Engineer: The target is a barstar (barnase inhibitor) domain-containing protein from a Candidatus Saccharibacteria bacterium: MYKEKDMLTIELNCTGKTPEDVREELAEALQFPDYYGKNWDAFDECMCDLDWLEDIDEIHITLIDYKPDNSDGYDGILYFIPNSIWYWRNDLEQQKHDMTPHKKISLLIQ

The starting design is an 83-residue minibinder: MENYEELYEEFKEGGRLKTDVLKDLAKEISEEYGLDSSEVLIELFVLQGKVKQEDIEFEDPEEAKEYVKEYVLEAIEEERENQ

A model of the two together, with the target as the first chain:
Amino acid sequence: MYKEKDMLTIELNCTGKTPEDVREELAEALQFPDYYGKNWDAFDECMCDLDWLEDIDEIHITLIDYKPDNSDGYDGILYFIPNSIWYWRNDLEQQKHDMTPHKKISLLIQ
Amino acid sequence: MENYEELYEEFKEGGRLKTDVLKDLAKEISEEYGLDSSEVLIELFVLQGKVKQEDIEFEDPEEAKEYVKEYVLEAIEEERENQ
Repeated sequence: MYKEKDMLTIELNCTGKTPEDVREELAEALQFPDYYGKNWDAFDECMCDLDWLEDIDEIHITLIDYKPDNSDGYDGILYFIPNSIWYWRNDLEQQKHDMTPHKKISLLIQ
Repeated sequence: MENYEELYEEFKEGGRLKTDVLKDLAKEISEEYGLDSSEVLIELFVLQGKVKQEDIEFEDPEEAKEYVKEYVLEAIEEERENQ
């Protein structure tokens, strides 16, 4: 069992970008695999997987100047990233029975 | 209380929470407790996932309000302790 954490820090300037633009920049920074379908459902699936990020325990995402898209009252970034944050927090059974490394994700919007 | 009534109805229906409602709630909570409104907002979105996954039900808007406030305060306190 290792005692040192590896962190991935992602800081994106979101000025003038759509939520989908930001999604794709995050996918690139998180090294999403070639089978990633470039849609919100595929994004959600990859955010709850992350096994290609070997030796990365923590992912800290900062979005600068992010403007939510309220065209239908909902925003994909503010729905799917926090959903993945809860997914990883809620892994008690996995921690007890599964040797797969746990991830921790944080999001900050400045 | 209008924002908590709307939040209660959205939790009851199991749908996505509207961004504008949560932004207004984040301002209210952050002002009431001296917290950063961006941190509160993120935790409110995270709470959406928790309520849905745990099938949490509330009897009325006041119960939802107290649950939301307690959750946010505890979540932010835990994040600061882990830093």

How does it sit?

Analyst: Every structure and binding effect here comes from computation, not measurement. The binder's helix 3 runs from a target strand, where S38 and I42 meet the target's I109, along a target helix, where F45 and V46 meet its P82. The binder's E43 and E79 form salt bridges with the target's R89, while binder residues 16 to 19 lie against the target's loop around Y74.

Engineer: Do the binder changes K50F and E54Q give stronger binding than the start?

Analyst: No, predicted binding weakens. F50 rests on the target's W86 as lysine did, but position 54 loses its faint touch there. The hydrogen bonds from Q53 to the target's W86 and from Y71 to its R89 also vanish, which may explain the decline.

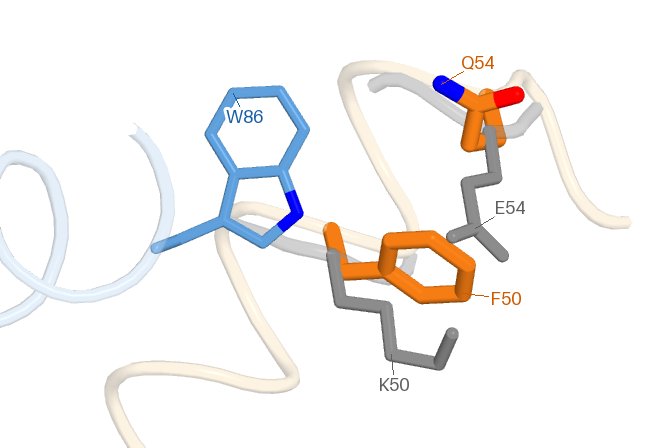
K50F and E54Q beside the target's W86, with old side chains gray, new ones orange and target residues blue. Only one of the repeated predictions is pictured each time, with dashes for its possible hydrogen bonds; some don't hold up in repeat predictions, and the text doesn't count them.

Engineer: Predict the effect of Y4F and L17V on complex formation.

Analyst: It is predicted to be essentially unaffected, so the start remains the current lead. Position 4, in helix 1, has no steady target contact, and loop position 17 only grazes the target's Y74 either way. Q53 again loses its hydrogen bond, so that loss need not be costly.

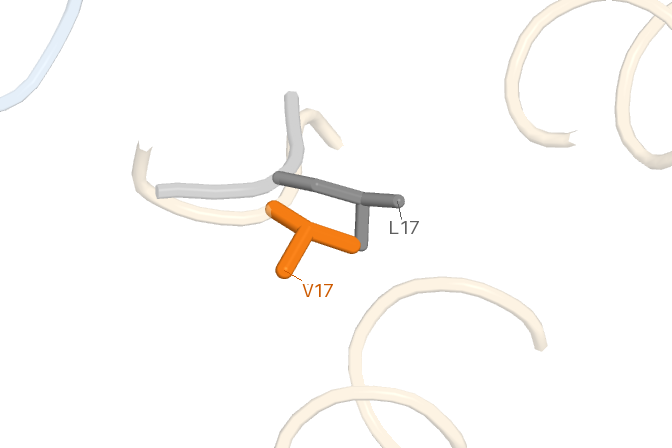
L17V, with no target residue near enough to draw.

Engineer: Do R16I, F45A and Q48R make it bind better?

Analyst: Yes, predicted binding goes up, and this becomes the current lead. I16 keeps contact with the target's Y74 but not its Y79, against which R48 lies as glutamine did. A45 gives up the target's L78 and keeps its P82. A smaller residue may seat helix 3 more comfortably, but no single change can take the credit.

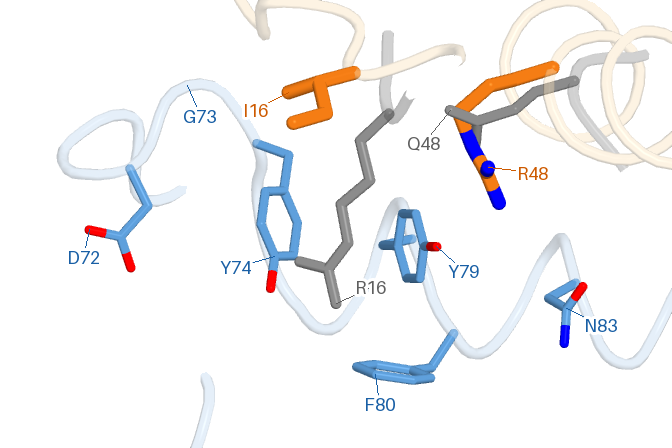
R16I and Q48R near the target's Y74, Y79 and N83.

Engineer: Give a verdict on E43N: tighter, looser or the same?

Analyst: Looser, as modelled. The glutamate in helix 3 pairs with the target's R89, whereas the shorter, neutral asparagine hardly reaches it. New packing of E54 on the target's W86 apparently cannot replace that attraction.

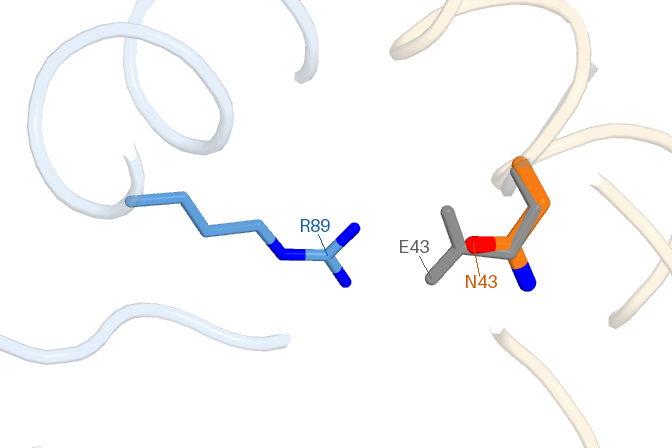
E43N beside the target's R89.

Engineer: Does E79Y bring stronger binding than the current lead?

Analyst: No, predicted binding roughly matches it, and the change is not kept. This helix 4 position trades salt bridges with the target's R89 and K104 for a slight touch on K104. Those bridges seem more dispensable than the one from E43.

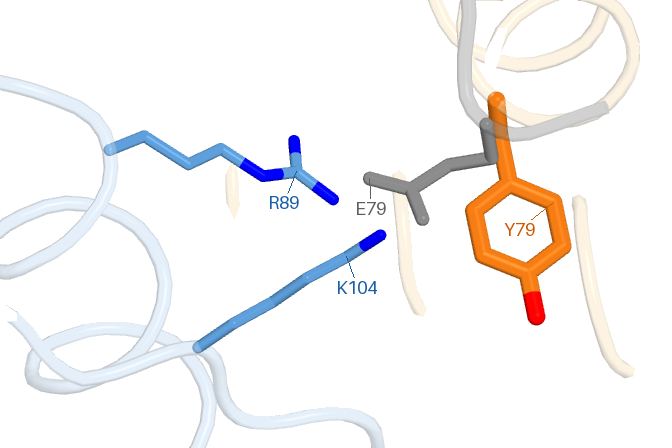
E79Y with the target's R89 and K104.

Engineer: What do you predict for complex formation with I16M, S38F and I42M?

Analyst: It is predicted to be strongly disfavoured. M16 adds contact with the target's Y79. F38 spreads over the target's L107, L108 and I109, but lacks the hydroxyl that bonded to the I109 backbone. M42 keeps the target's L107 while exchanging its I109 for P82. A disturbed fit along the strand is plausible, though the changes are not separated.

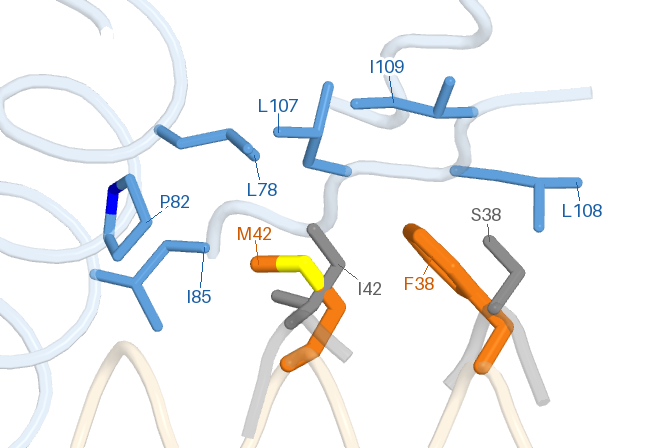
I42M and S38F near the target's P82, L107, L108 and I109.

Engineer: Does E43I help it bind?

Analyst: No, it is predicted to bind far worse. Isoleucine cannot pair with the target's R89 and finds no lasting contact. E79 also loses its bridge to the target's K104, although L41 gains packing on its L78. As with asparagine, removing the charge at 43 looks costly.

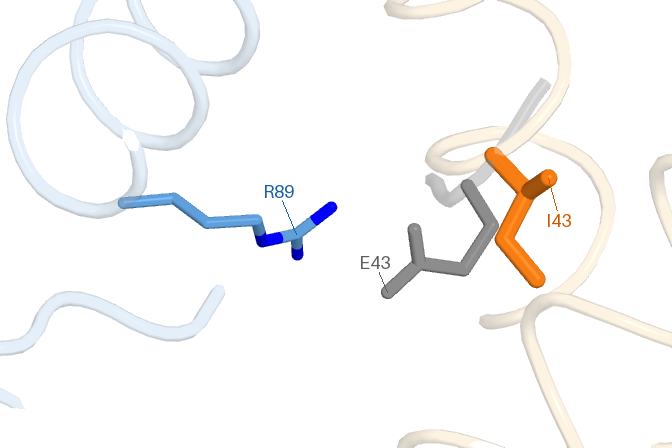
E43I beside the target's R89.

Engineer: I16R with V46A: tighter, looser or the same?

Analyst: Looser, by prediction. V46 fits against the target's P82, I85 and W86, while alanine reaches only P82. Contacts from I42, Q53 and E79 to the target's I109, W86 and K104, respectively, also go. R16 and R48 gain interactions with the target's Y79, but the lost hydrophobic packing probably outweighs them.

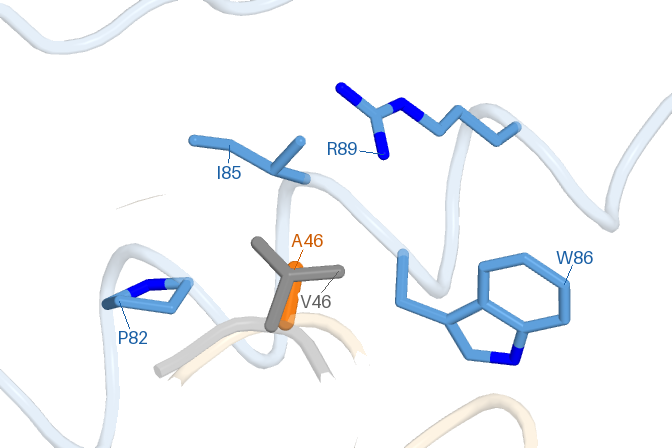
V46A among the target's P82, I85, W86 and R89.

Engineer: Do L17H, K18E and R48Q strengthen binding over the current lead?

Analyst: No, computed binding weakens. Positions 17 and 18 only brush the target's loop before and after, while Q48 loses arginine's contact with the target's Y79. That loss could matter, as could adding negative charge near an aspartate-rich loop.

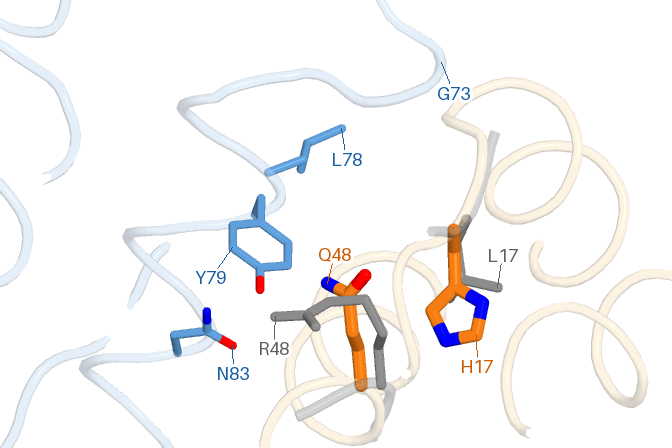
R48Q and L17H with the target's G73, L78, Y79 and N83.

Engineer: Predict how D36E, A45E and K50R affect complex formation.

Analyst: It is predicted to be heavily disfavoured, and no reliable bound arrangement emerges. Beforehand, D36 skims the target's L108, A45 sits on its P82 and K50 on its W86. Forcing a carboxylate against proline at position 45 is one suspect, but there are no trustworthy new contacts to check.

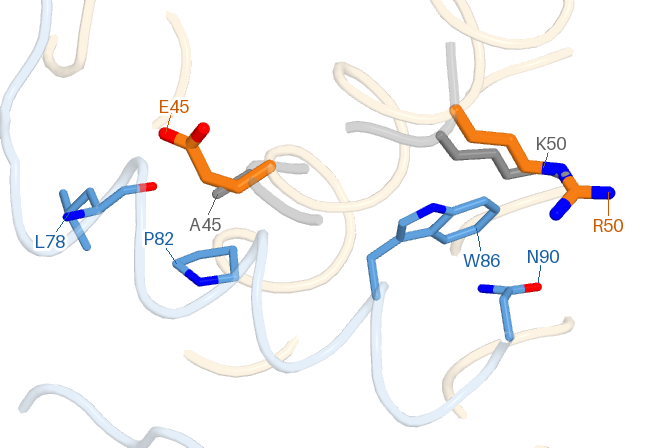
A45E and K50R with the target's L78, P82, W86 and N90.

Engineer: Does Y67E make it bind better?

Analyst: No, expected binding stays about the same, and the current lead stands. Neither residue at this helix 4 position holds a target contact. K52 gains a hydrogen bond to the target's Y79, without evident benefit.

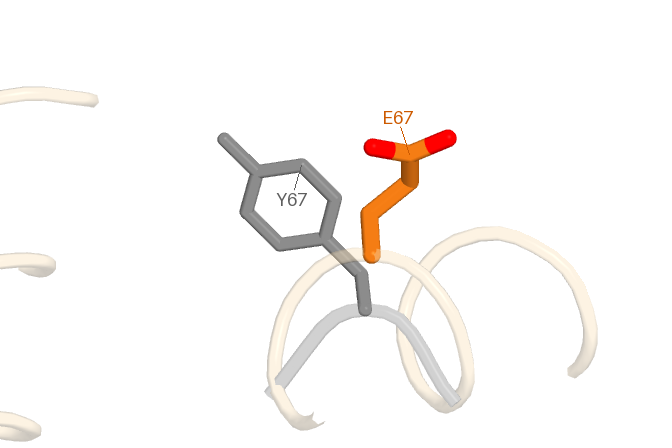
Y67E, with no target residue close enough to show.

Engineer: Your verdict on I42K with E79Q?

Analyst: Much looser, as modelled. I42 nestles against the target's nonpolar L107 and I109. Lysine shifts to its I85 and brings a positive charge close to its R89, while Q79 loses the bridge to that arginine. Since tyrosine at 79 is tolerated, lost packing and repulsion at 42 are the likelier causes.

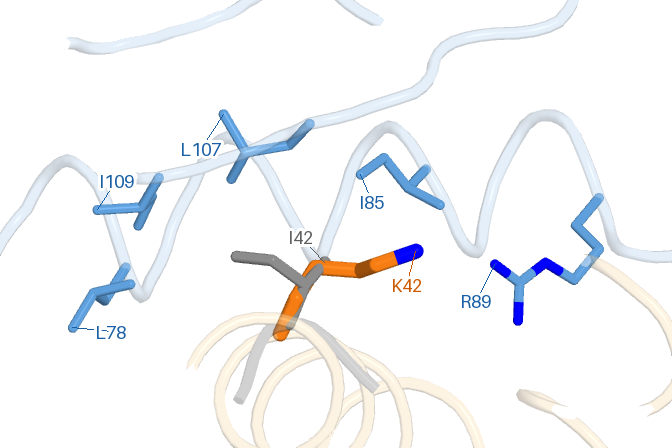
I42K among the target's I85, R89, L107 and I109.

Engineer: Do I16R and Q53N bring stronger binding than the current lead?

Analyst: Yes, stronger binding is predicted, and both are carried forward. R16 lies against the target's Y79 as well as its Y74. N53, in helix 3, packs against the target's W86 where glutamine made a hydrogen bond. This trial cannot say which change helps.

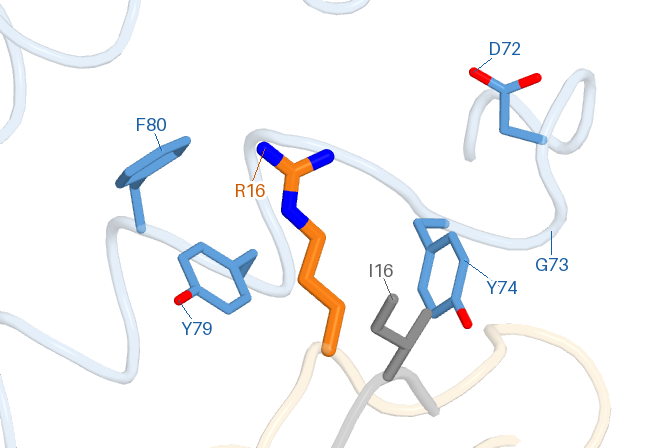
I16R near the target's Y74 and Y79.

Engineer: What happens to complex formation with T19S, E43Q and E54L?

Analyst: It is predicted to be strongly disfavoured, with no dependable placement of the binder. In the current lead, T19 holds the target's P68 and G73, E43 pairs with its R89, and E54 skirts its W86 and N90. Neutralising 43 fits the earlier losses, though the other changes may contribute.

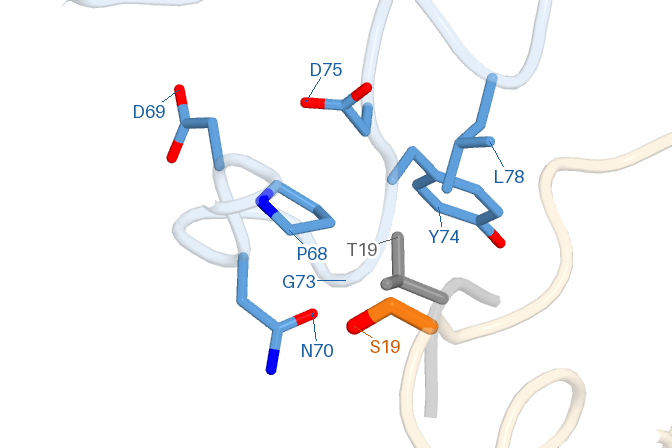
T19S, laid onto the earlier design's pose, near the target's P68, D69 and G73.

Engineer: Do T19S and S38Y improve binding?

Analyst: No, it is expected to bind worse. In helix 2, S19 bonds to the backbone of the target's D69, giving up threonine's packing on its P68 and backbone pairing with its G73. Y38 leans on the target's I109 but loses the hydrogen bond there. Both aromatics tried at 38 lose that bond, though neither is tested alone.

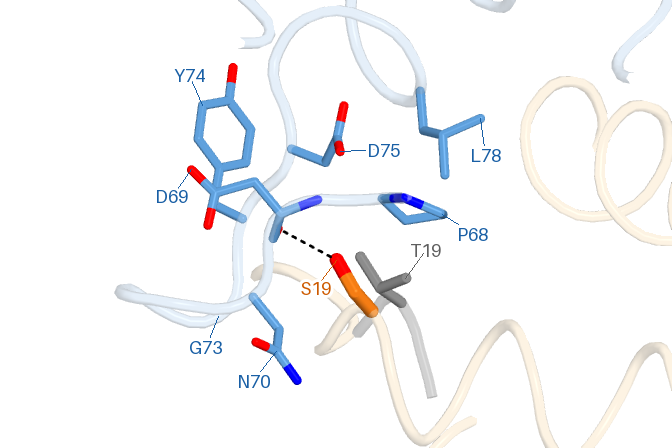
T19S beside the target's P68, D69 and G73.

Engineer: G49A: tighter, looser or the same?

Analyst: Tighter, by prediction, and it joins the current lead. Glycine scarcely reaches the target's N83 and W86, whereas alanine's methyl group settles against both. It probably fills a small gap, and may also steady helix 3.

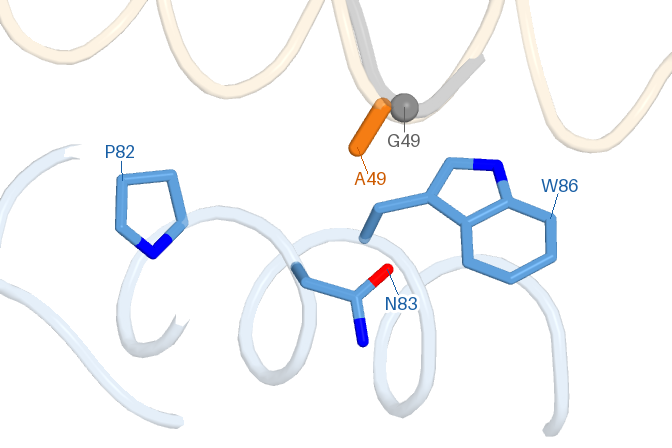
G49A with the target's P82, N83 and W86.

Engineer: Does R16I alone give stronger binding?

Analyst: No, predicted binding is about level, so arginine stays. Here R16 contacts the target's Y74, and isoleucine adds its Y79 to no clear effect. That suggests the earlier gains involving position 16 owe more to the accompanying changes.

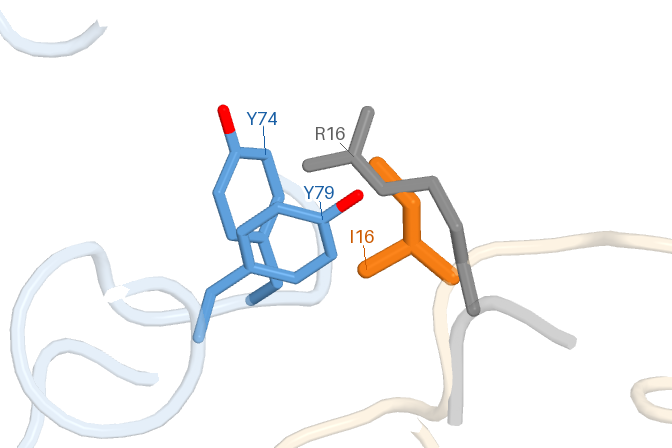
R16I beside the target's Y74 and Y79.

Engineer: Predict the outcome of R48Q and K52L on complex formation.

Analyst: It is predicted to be favoured, and both are kept. These helix 3 positions lose their hydrogen bonds to the target's Y79: Q48 only grazes it, and L52 has no steady partner. The contacts do not explain the gain.

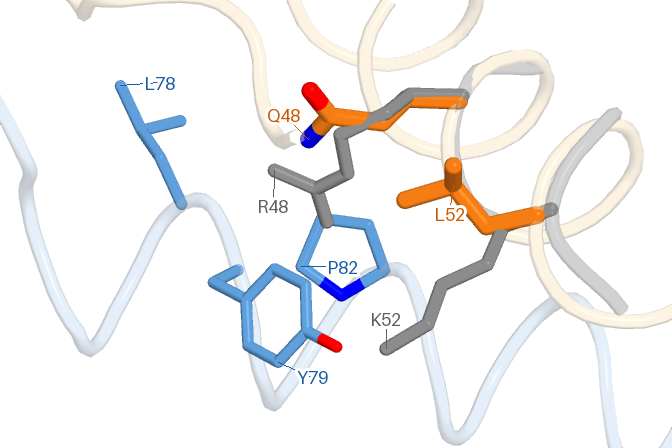
R48Q and K52L near the target's L78, Y79 and P82.

Engineer: Which design is best overall?

Analyst: The one that trial produces: MENYEELYEEFKEGGRLKTDVLKDLAKEISEEYGLDSSEVLIELAVLQAKVLNEDIEFEDPEEAKEYVKEYVLEAIEEERENQ

It differs from the start by F45A, G49A, K52L and Q53N, with positions 16 and 48 back to their original residues. Its predicted binding is far better than the start's, and its interface is modelled with confidence.

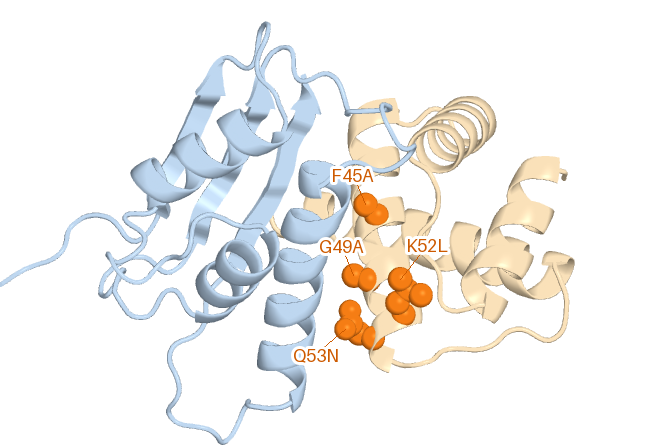
The final complex, with the target pale blue, the binder pale orange and side chains that differ from the start as orange spheres.

Engineer: So what does this target want from a binder?

Analyst: The predictions favour a helix with compact nonpolar side chains facing the target's P82 to W86: alanine at 45, valine at 46 and alanine at 49, though only the last is tested alone. They favour glutamate at 43 opposite the target's R89, while the bridges from binder position 79 appear optional and position 16 accepts arginine or isoleucine.

Combined changes suggest keeping isoleucine at 42 against the target's L107 and I109, serine at 38 for the strand's backbone, and threonine at 19 for the target's loop. The predictions argue against neutralising 43 and, less directly, against positive charge at 42, negative charge at 45, aromatics at 38 or a smaller side chain at 46.